# An antibody Fv against a bacterial GIY-YIG domain protein

The target is a bacterial GIY-YIG domain-containing protein: MAAWVYIVANRKFGAIYVGSTSNLVRRVWQHKNEFVPSFTQEHHCHLLVHFEEHQDIYRAMQRERNVKHWIRDWKDALIEKDNPEWDDLYHLITR

The starting Fv is: VH: EVQLEQSGAELMKPGASVKISCKATGYSLTEHAMEWIKQRPGHSLEWIGEIDPKQRLTYYNEKVKGKVTFTADASSNTAYMQLSSLTSEDSAVYYCARRDDVLPYWGQGTTLTVSS VL: DIELTQSPATLSVTPGDSVSLSCRASQSALFALHWYQQKSHESPRLLIKYASQRESGIPSRFSGSGSGTDFTLSINSVETEDFGVYFCQQTQDLPPTFGGGTKLDIK

A model of the two together, with the target as the first chain:
């Protein structure tokens, strides 16, 4: 069953949060409505700025742990590889 | 204080099955994944797999698929690894380890000897 | 699988010496490379996570460096308690794998 690693942000170059989920659309919707407590709610991280699919939730969680330990420049580069302006990508996953 | 206490050494005959226990104290087993690691003399450490009681998921190294089964019992706070159809290649020390980001907490190891 | 090659296989030193242990990956592990120490008849002990992050309680004489395919564990002024085997582990790709170890012996 597919799973995802994603990054949400409050603005370009702003606060970011790295997460993983088995249901990307629902999880991002929860962030946008601030039903996910802690850091993202406090910083209003509503923009889906990066997502990537993985074969299963185990691989996604391993990737998430690894990315969380990256220096910020690497996280920014991951976002900017395919999304240089940090546009909200939510419209791509709700099509 | 987090501690993982494994069951004692086992001497087994080929073809048998064995179940190794790993009792957690200082935290709830359901809050962290548990990995199992094999160490044979003269060989590298080998990742066997992981049980994640929170996600209710198990993952096995492809090399041990069909030989190993992980279970966990929340009421006794104990994880288990069962090895079946034992051969001399299964003689090793087996560790349980709690996975946070990596493996900061390890059990003391359980020595399994399979001999005819 | 990502194969990890540790060198040297054995390193003989006198307490007080400074040493470097090498771990090379067959393909990039980025920063997902970790170091463990195993003393005789003991379980492994986590020293360094994510190439360079010292685990809580680990003496400052231990440090890690590197990224991608080349990683180093450094021990500044080896103490008698440091003798044992050192393993690297990668968690970049499935399955997680370990190196063959470097034995740190007294000269």

Numbering runs sequentially along each chain and follows no antibody scheme. Every structure and every effect described here comes from computational prediction rather than measurement.

The Fv sits along a helical stretch of the target. At one end, heavy-chain Trp47, Glu50 and Tyr59 and light-chain Leu94 gather around target Tyr58. In the middle, heavy-chain Arg99 rests against target Arg65, while heavy-chain Asp101 and light-chain Tyr50, Gln53 and Thr91 share hydrogen bonds to target Gln62, Asn66 and His69. At the other end, light-chain Leu30 and Phe31 meet a pair of target tryptophans, Trp70 and Trp74. Each mutant is made from the baseline, the best design up to that point, and is compared with it.

## Around target His69 and Trp74

We begin with heavy-chain D101E in CDR-H3, where the aspartate hydrogen-bonds to target His69 and lies against its ring. Predicted affinity worsens sharply, and the mutant has no reliable pose. Glutamate keeps the charge but adds a methylene, so the position probably has little tolerance for extra reach.

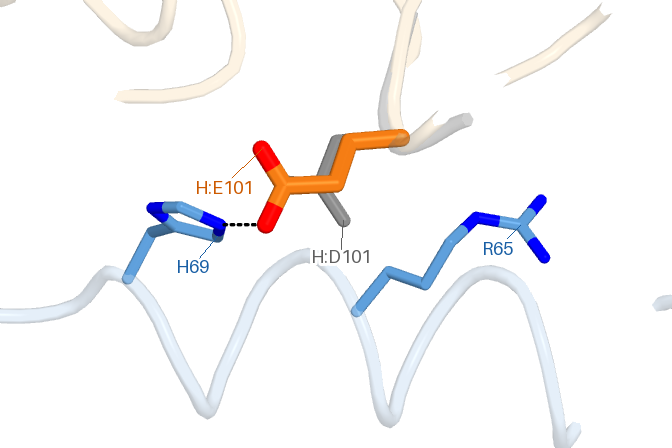
Heavy-chain D101E beside target Arg65 and His69, with the old side chain gray, the new one orange and target residues blue. Each close-up shows one of several predicted models, with close polar atoms joined by dashes; the text goes by what most predictions agree on, which may be fewer bonds.

Light-chain Y50S replaces a CDR-L2 tyrosine that hydrogen-bonds to target Asn66 and packs against both Asn66 and His69. The expected effect on affinity is strongly detrimental, and the complex cannot be modelled with confidence. Serine keeps a hydroxyl, but presumably neither reaches as far nor covers the surface that the ring does.

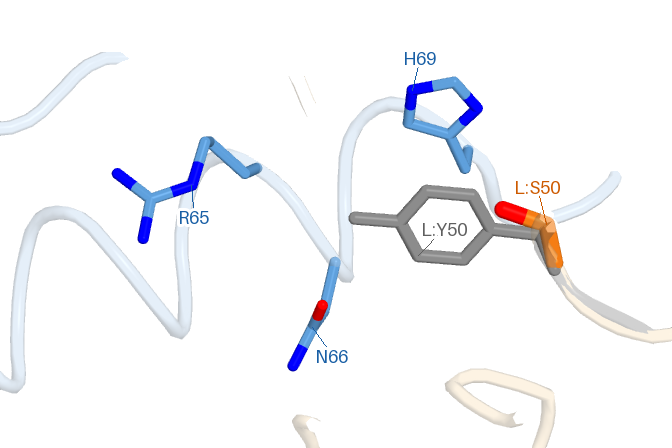
Light-chain Y50S, laid onto the baseline pose, with target Arg65, Asn66 and His69.

Heavy-chain D101F exchanges the aspartate on target His69 for an aromatic ring. With this mutation, the modelled interaction is severely undermined and the placement becomes uncertain. Phenylalanine can stack on histidine in principle, but here its bulk and its lack of a polar group seem to count for more.

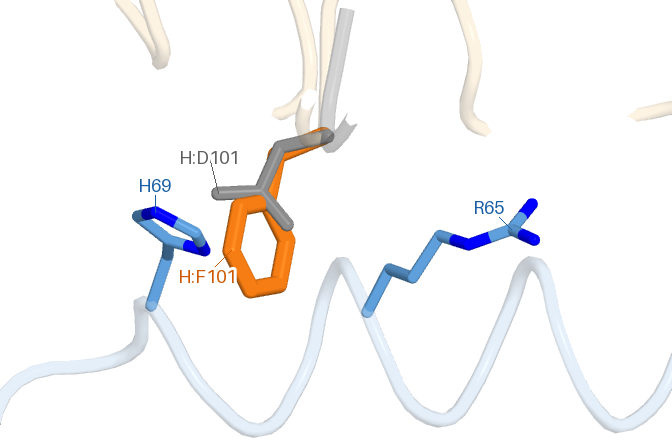
Heavy-chain D101F with target Arg65 and His69.

In CDR-L1, light-chain F31S removes the ring that leans on target Trp74. The change is predicted to hurt binding badly, leaving no dependable pose. An indole offers a broad, flat face, and serine is likely too small to cover it.

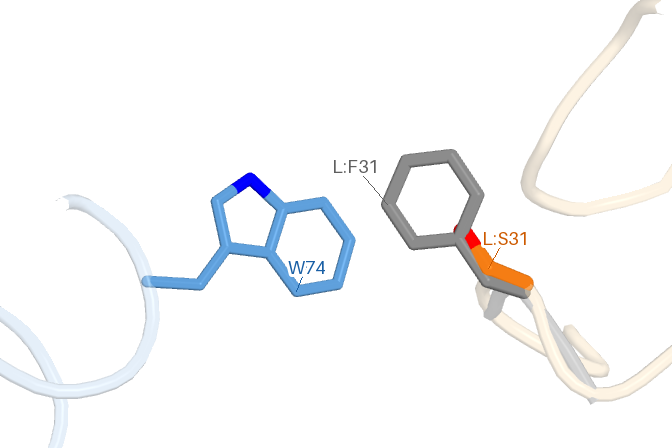
Light-chain F31S, laid onto the baseline pose, with target Trp74.

Heavy-chain D101H puts an imidazole in place of the carboxylate that bonds to target His69. Computed binding is far down against the baseline, and the docking is unresolved. Histidine can form hydrogen bonds, but it is larger and carries no negative charge, so polarity alone appears insufficient.

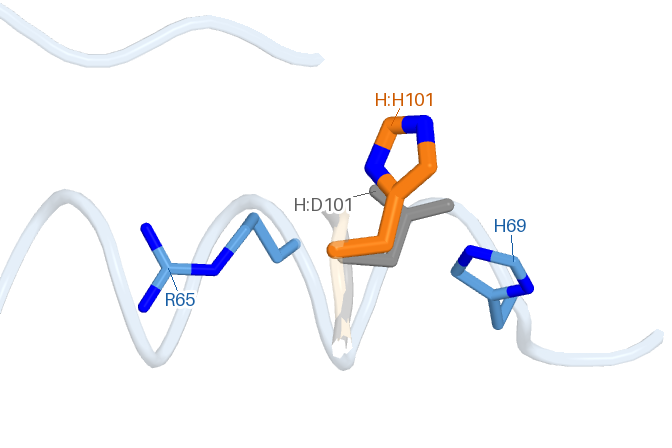
Heavy-chain D101H, laid onto the baseline pose, with target Arg65 and His69.

## The heavy-chain loops along the helix

Heavy-chain Y59F takes the hydroxyl off a CDR-H2 tyrosine that packs against target Tyr58. Predicted affinity is maintained, and the baseline stays as it is. The phenylalanine makes the same contact, which suggests that the ring does the work and the hydroxyl adds little.

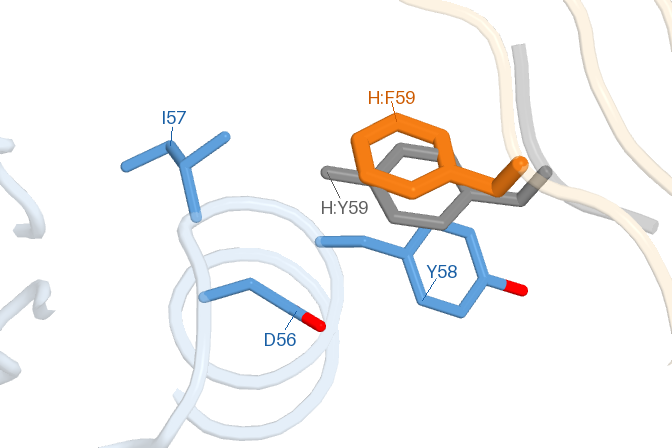
Heavy-chain Y59F with target Asp56, Ile57 and Tyr58.

The next mutant combines heavy-chain Q55F and D101N. The glutamine, in CDR-H2, touches target Met61, and the aspartate bonds to target His69. The expected effect of the pair is strongly detrimental, with no trustworthy pose. Asparagine preserves the shape of aspartate without its charge, but this mutant alone cannot tell us which mutation is responsible.

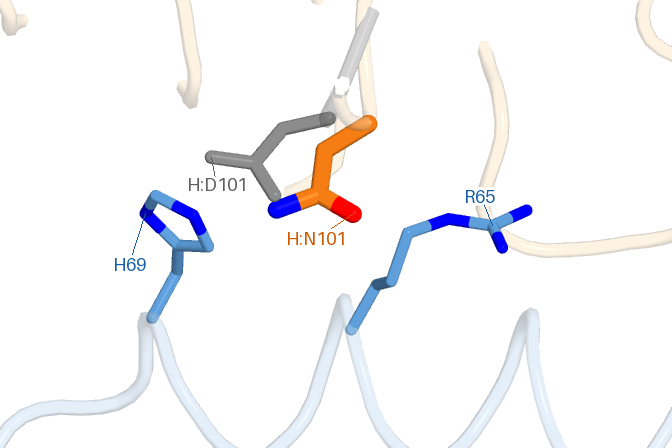
Heavy-chain D101N, laid onto the baseline pose, with target Arg65 and His69.

Heavy-chain Q55F by itself changes only the glutamine against target Met61. The modelled interaction is weakened, though less than with the pair, so D101N probably adds a penalty of its own. Phenylalanine is often a good partner for methionine, and without a reliable pose the contacts cannot explain the loss.

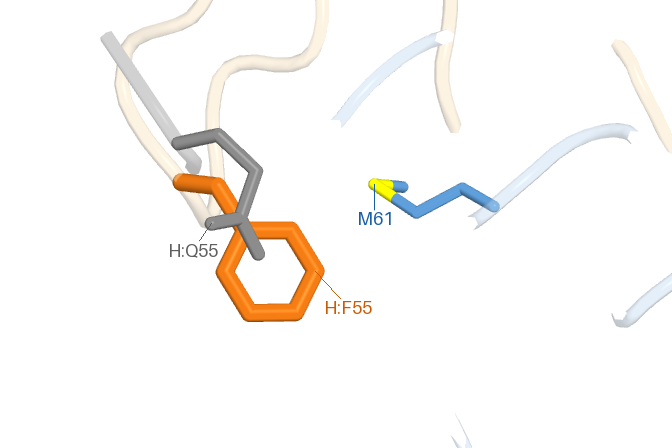
Heavy-chain Q55F with target Met61.

Heavy-chain D101S shortens the side chain facing target His69 to a small alcohol. The change is predicted to hurt binding greatly, again without a settled pose. Taken together, the substitutions suggest that this position needs both the length and the charge of aspartate. A compact carboxylate may help offset the nearby positive charges of heavy-chain Arg99 and target Arg65.

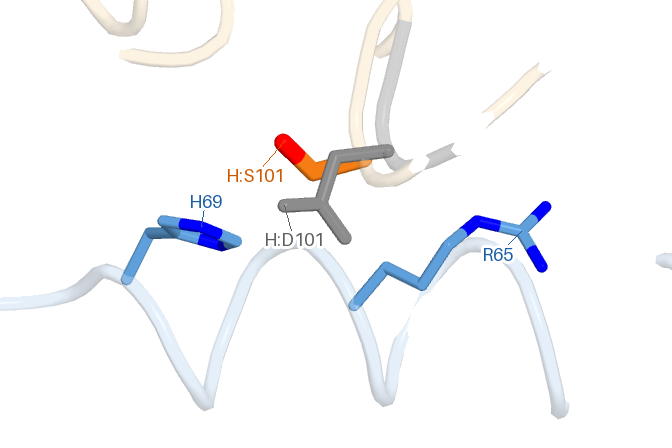
Heavy-chain D101S with target Arg65 and His69.

## The light-chain face

Light-chain L30Q alters the CDR-L1 leucine that lies against target Trp70 and Trp74. Computed binding is up, and this mutant becomes the baseline. The glutamine retains both tryptophan contacts and adds a hydrogen bond to target Arg63. The site seems to suit a side chain with an aliphatic stem for the indoles and a polar tip for the arginine.

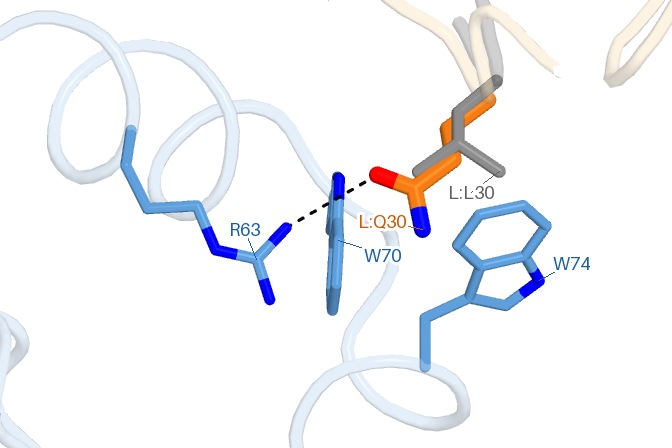
Light-chain L30Q with target Arg63, Trp70 and Trp74.

In CDR-L3, light-chain L94D replaces a leucine packed against target Tyr58 and Arg59. Predicted affinity worsens sharply, and no convincing pose emerges. A nearby arginine might seem to invite an acid, but the leucine probably serves as a nonpolar cushion for the tyrosine ring and the arginine stem, where a carboxylate would be costly to bury.

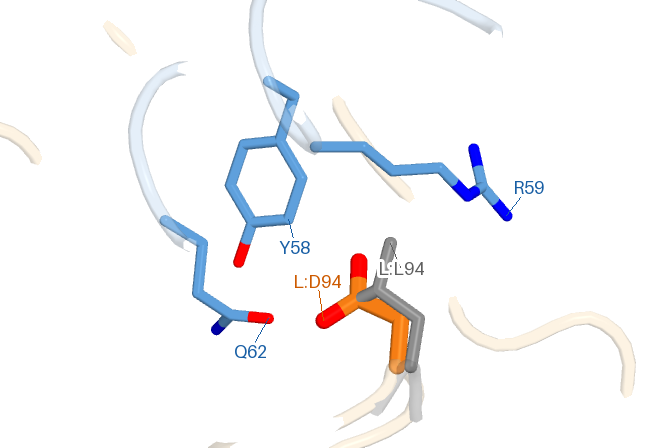
Light-chain L94D, laid onto the baseline pose, with target Tyr58, Arg59 and Gln62.

Light-chain F31H swaps the phenyl ring on target Trp74 for an imidazole. Essentially no effect on affinity is expected, and the baseline keeps its phenylalanine. The histidine still rests on Trp74. Set beside the serine result, this suggests that a flat ring matters more here than strong hydrophobicity.

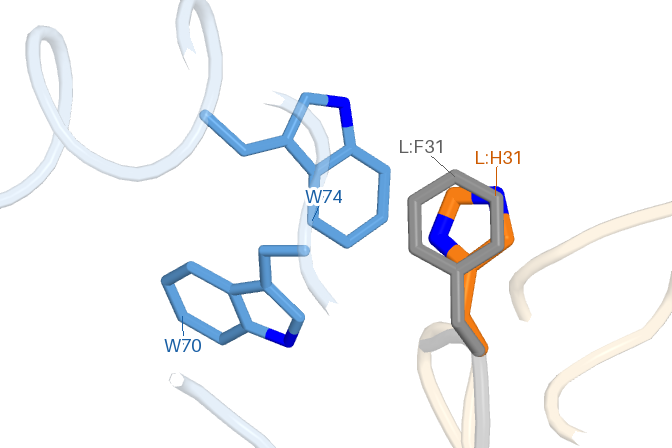
Light-chain F31H with target Trp70 and Trp74.

Light-chain Y50Q substitutes a flexible amide for the tyrosine that bonds to target Asn66 and covers Asn66 and His69. The modelled interaction is undermined. The glutamine packs and hydrogen-bonds with target Asn66 and Trp70, and light-chain Ala32 and Thr91 gain contacts with Asn66. However, position 50 leaves target His69, and light-chain Gln30 comes off target Trp74. The added hydrogen bonds apparently do not make up for the ring, which serine also lacks.

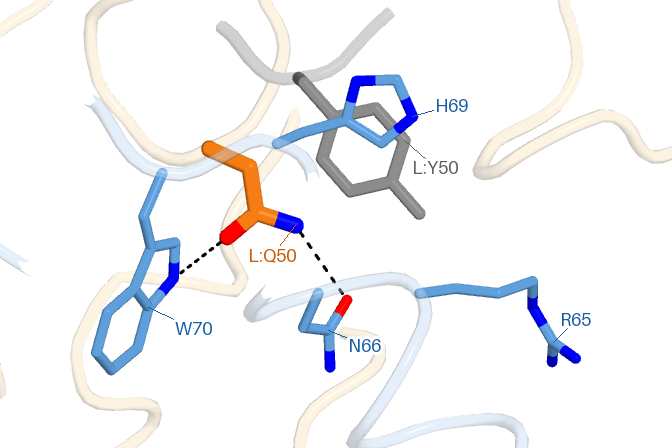
Light-chain Y50Q with target Arg65, Asn66, His69 and Trp70.

Light-chain A32W greatly enlarges a CDR-L1 residue that only grazes target Asn66. The change is predicted to hurt binding severely, and the Fv can no longer be placed with confidence. Whatever space lies beyond the alanine is probably much too tight for an indole.

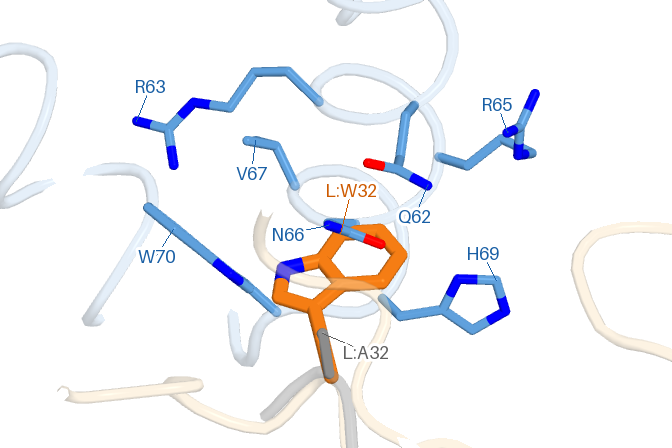
Light-chain A32W, laid onto the baseline pose, with target Gln62, Arg63, Arg65, Asn66, Val67, His69 and Trp70.

## From target Tyr58 to the Asn66 site

Heavy-chain R99Y comes together with light-chain T91L. The arginine packs against target Arg65 despite their like charges, and the threonine makes a backbone hydrogen bond to target Asn66. Computed binding is far down against the baseline, with no credible pose. Removing a possible repulsion is not enough in this combination. Either new side chain could crowd the center of the interface, and their effects cannot be separated.

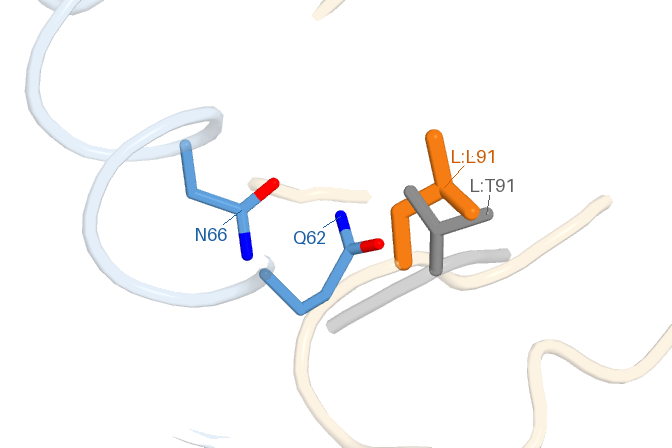
Light-chain T91L with target Gln62 and Asn66.

Heavy-chain Y59H is paired with light-chain F31H, changing the rings that rest on target Tyr58 and Trp74, respectively. Predicted affinity improves, and both mutations enter the baseline.

Each histidine keeps its partner while the surroundings shift. Heavy-chain Leu57 now packs on target Tyr58, heavy-chain Thr58 makes a backbone hydrogen bond to it, and light-chain Leu94 reaches target Gln62. Heavy-chain Glu50 and Gln55 lose their contacts with target Tyr58 and Met61, and light-chain Gln30 loses its bond to target Arg63. Since F31H alone is neutral, the gain likely comes from Y59H or from the combination. The smaller ring may let CDR-H2 settle closer around target Tyr58.

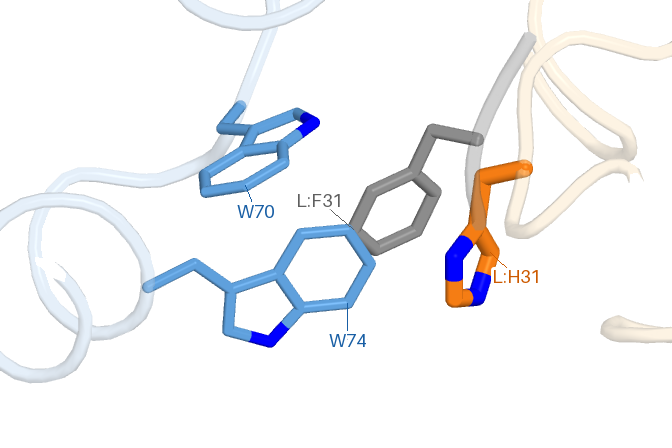
Light-chain F31H with target Trp70 and Trp74.

Light-chain A32D places a carboxylate where alanine just brushes target Asn66. The expected effect on affinity is beneficial, and the mutation is carried forward. The aspartate packs against Asn66 and hydrogen-bonds to both it and target Trp70. It seems short enough to fit while offering acceptors to the amide and the indole NH.

Elsewhere, light-chain Gln30 regains target Arg63, light-chain Tyr50 meets target Trp70, and heavy-chain Leu57 meets target Met61. Light-chain Thr91 gives up its backbone bond to target Gln62, and heavy-chain Asp101 its hydrogen bond to target His69. That bond alone is therefore unlikely to explain the sensitivity of position 101.

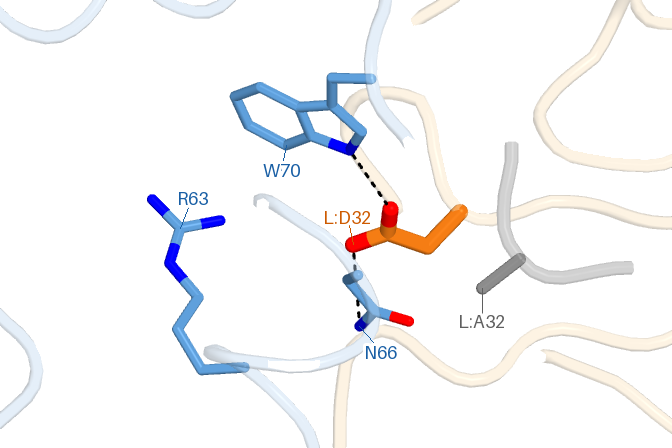
Light-chain A32D with target Arg63, Asn66 and Trp70.

Light-chain D32E lengthens the acid that bridges target Asn66 and Trp70. With the extra methylene, the modelled interaction is severely undermined. The glutamate touches both residues but hydrogen-bonds only to Trp70. Light-chain Tyr50 also loses target Trp70, and light-chain Gln53 loses its bond to the backbone of target His69. The longer side chain probably overshoots Asn66 and disturbs its neighbors, consistent with the tight space inferred from tryptophan.

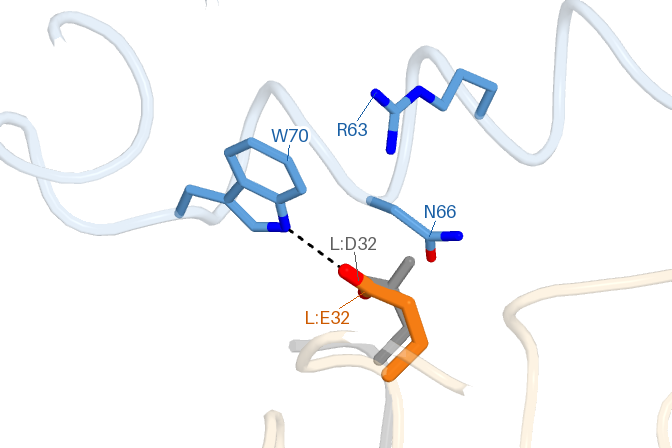
Light-chain D32E with target Arg63, Asn66 and Trp70.

## The resulting interface

The best design carries heavy-chain Y59H and light-chain L30Q, F31H and A32D. It is predicted to bind far better than the starting Fv, and its interface is modelled with confidence.

Its sequence is: VH: EVQLEQSGAELMKPGASVKISCKATGYSLTEHAMEWIKQRPGHSLEWIGEIDPKQRLTHYNEKVKGKVTFTADASSNTAYMQLSSLTSEDSAVYYCARRDDVLPYWGQGTTLTVSS VL: DIELTQSPATLSVTPGDSVSLSCRASQSAQHDLHWYQQKSHESPRLLIKYASQRESGIPSRFSGSGSGTDFTLSINSVETEDFGVYFCQQTQDLPPTFGGGTKLDIK

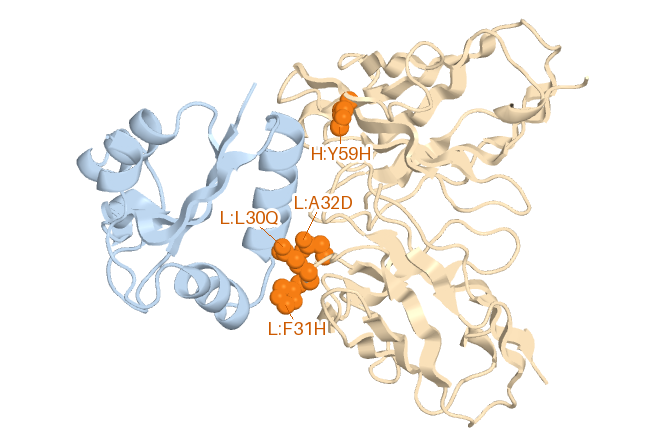
The whole final complex, with the target pale blue, the binder pale orange and the side chains that differ from the start shown as orange spheres.

Around target Asn66, His69 and Trp70, the predictions favor closely fitted side chains: aspartate at light-chain 32 to bond with Asn66 and Trp70, tyrosine at light-chain 50 to span all three, and aspartate at heavy-chain 101 against His69. Toward the edge, they favor a ring at light-chain 31 for target Trp74, either phenylalanine or histidine, and glutamine at light-chain 30 to reach target Arg63.

Around target Tyr58, they favor a ring at heavy-chain 59, with histidine doing best when paired with light-chain His31, and a nonpolar leucine at light-chain 94. The final model also has a salt bridge from light-chain Asp93 to target Arg59, though no mutant tests it.

The predictions argue against lengthening either aspartate at light-chain 32 or heavy-chain 101, removing the rings at light-chain 31 and 50, putting an acid at light-chain 94, or adding aromatic bulk at light-chain 32 or heavy-chain 55 and 101. In these models, the target favors rings against its aromatic surfaces and polar groups of just the length needed to reach their partners.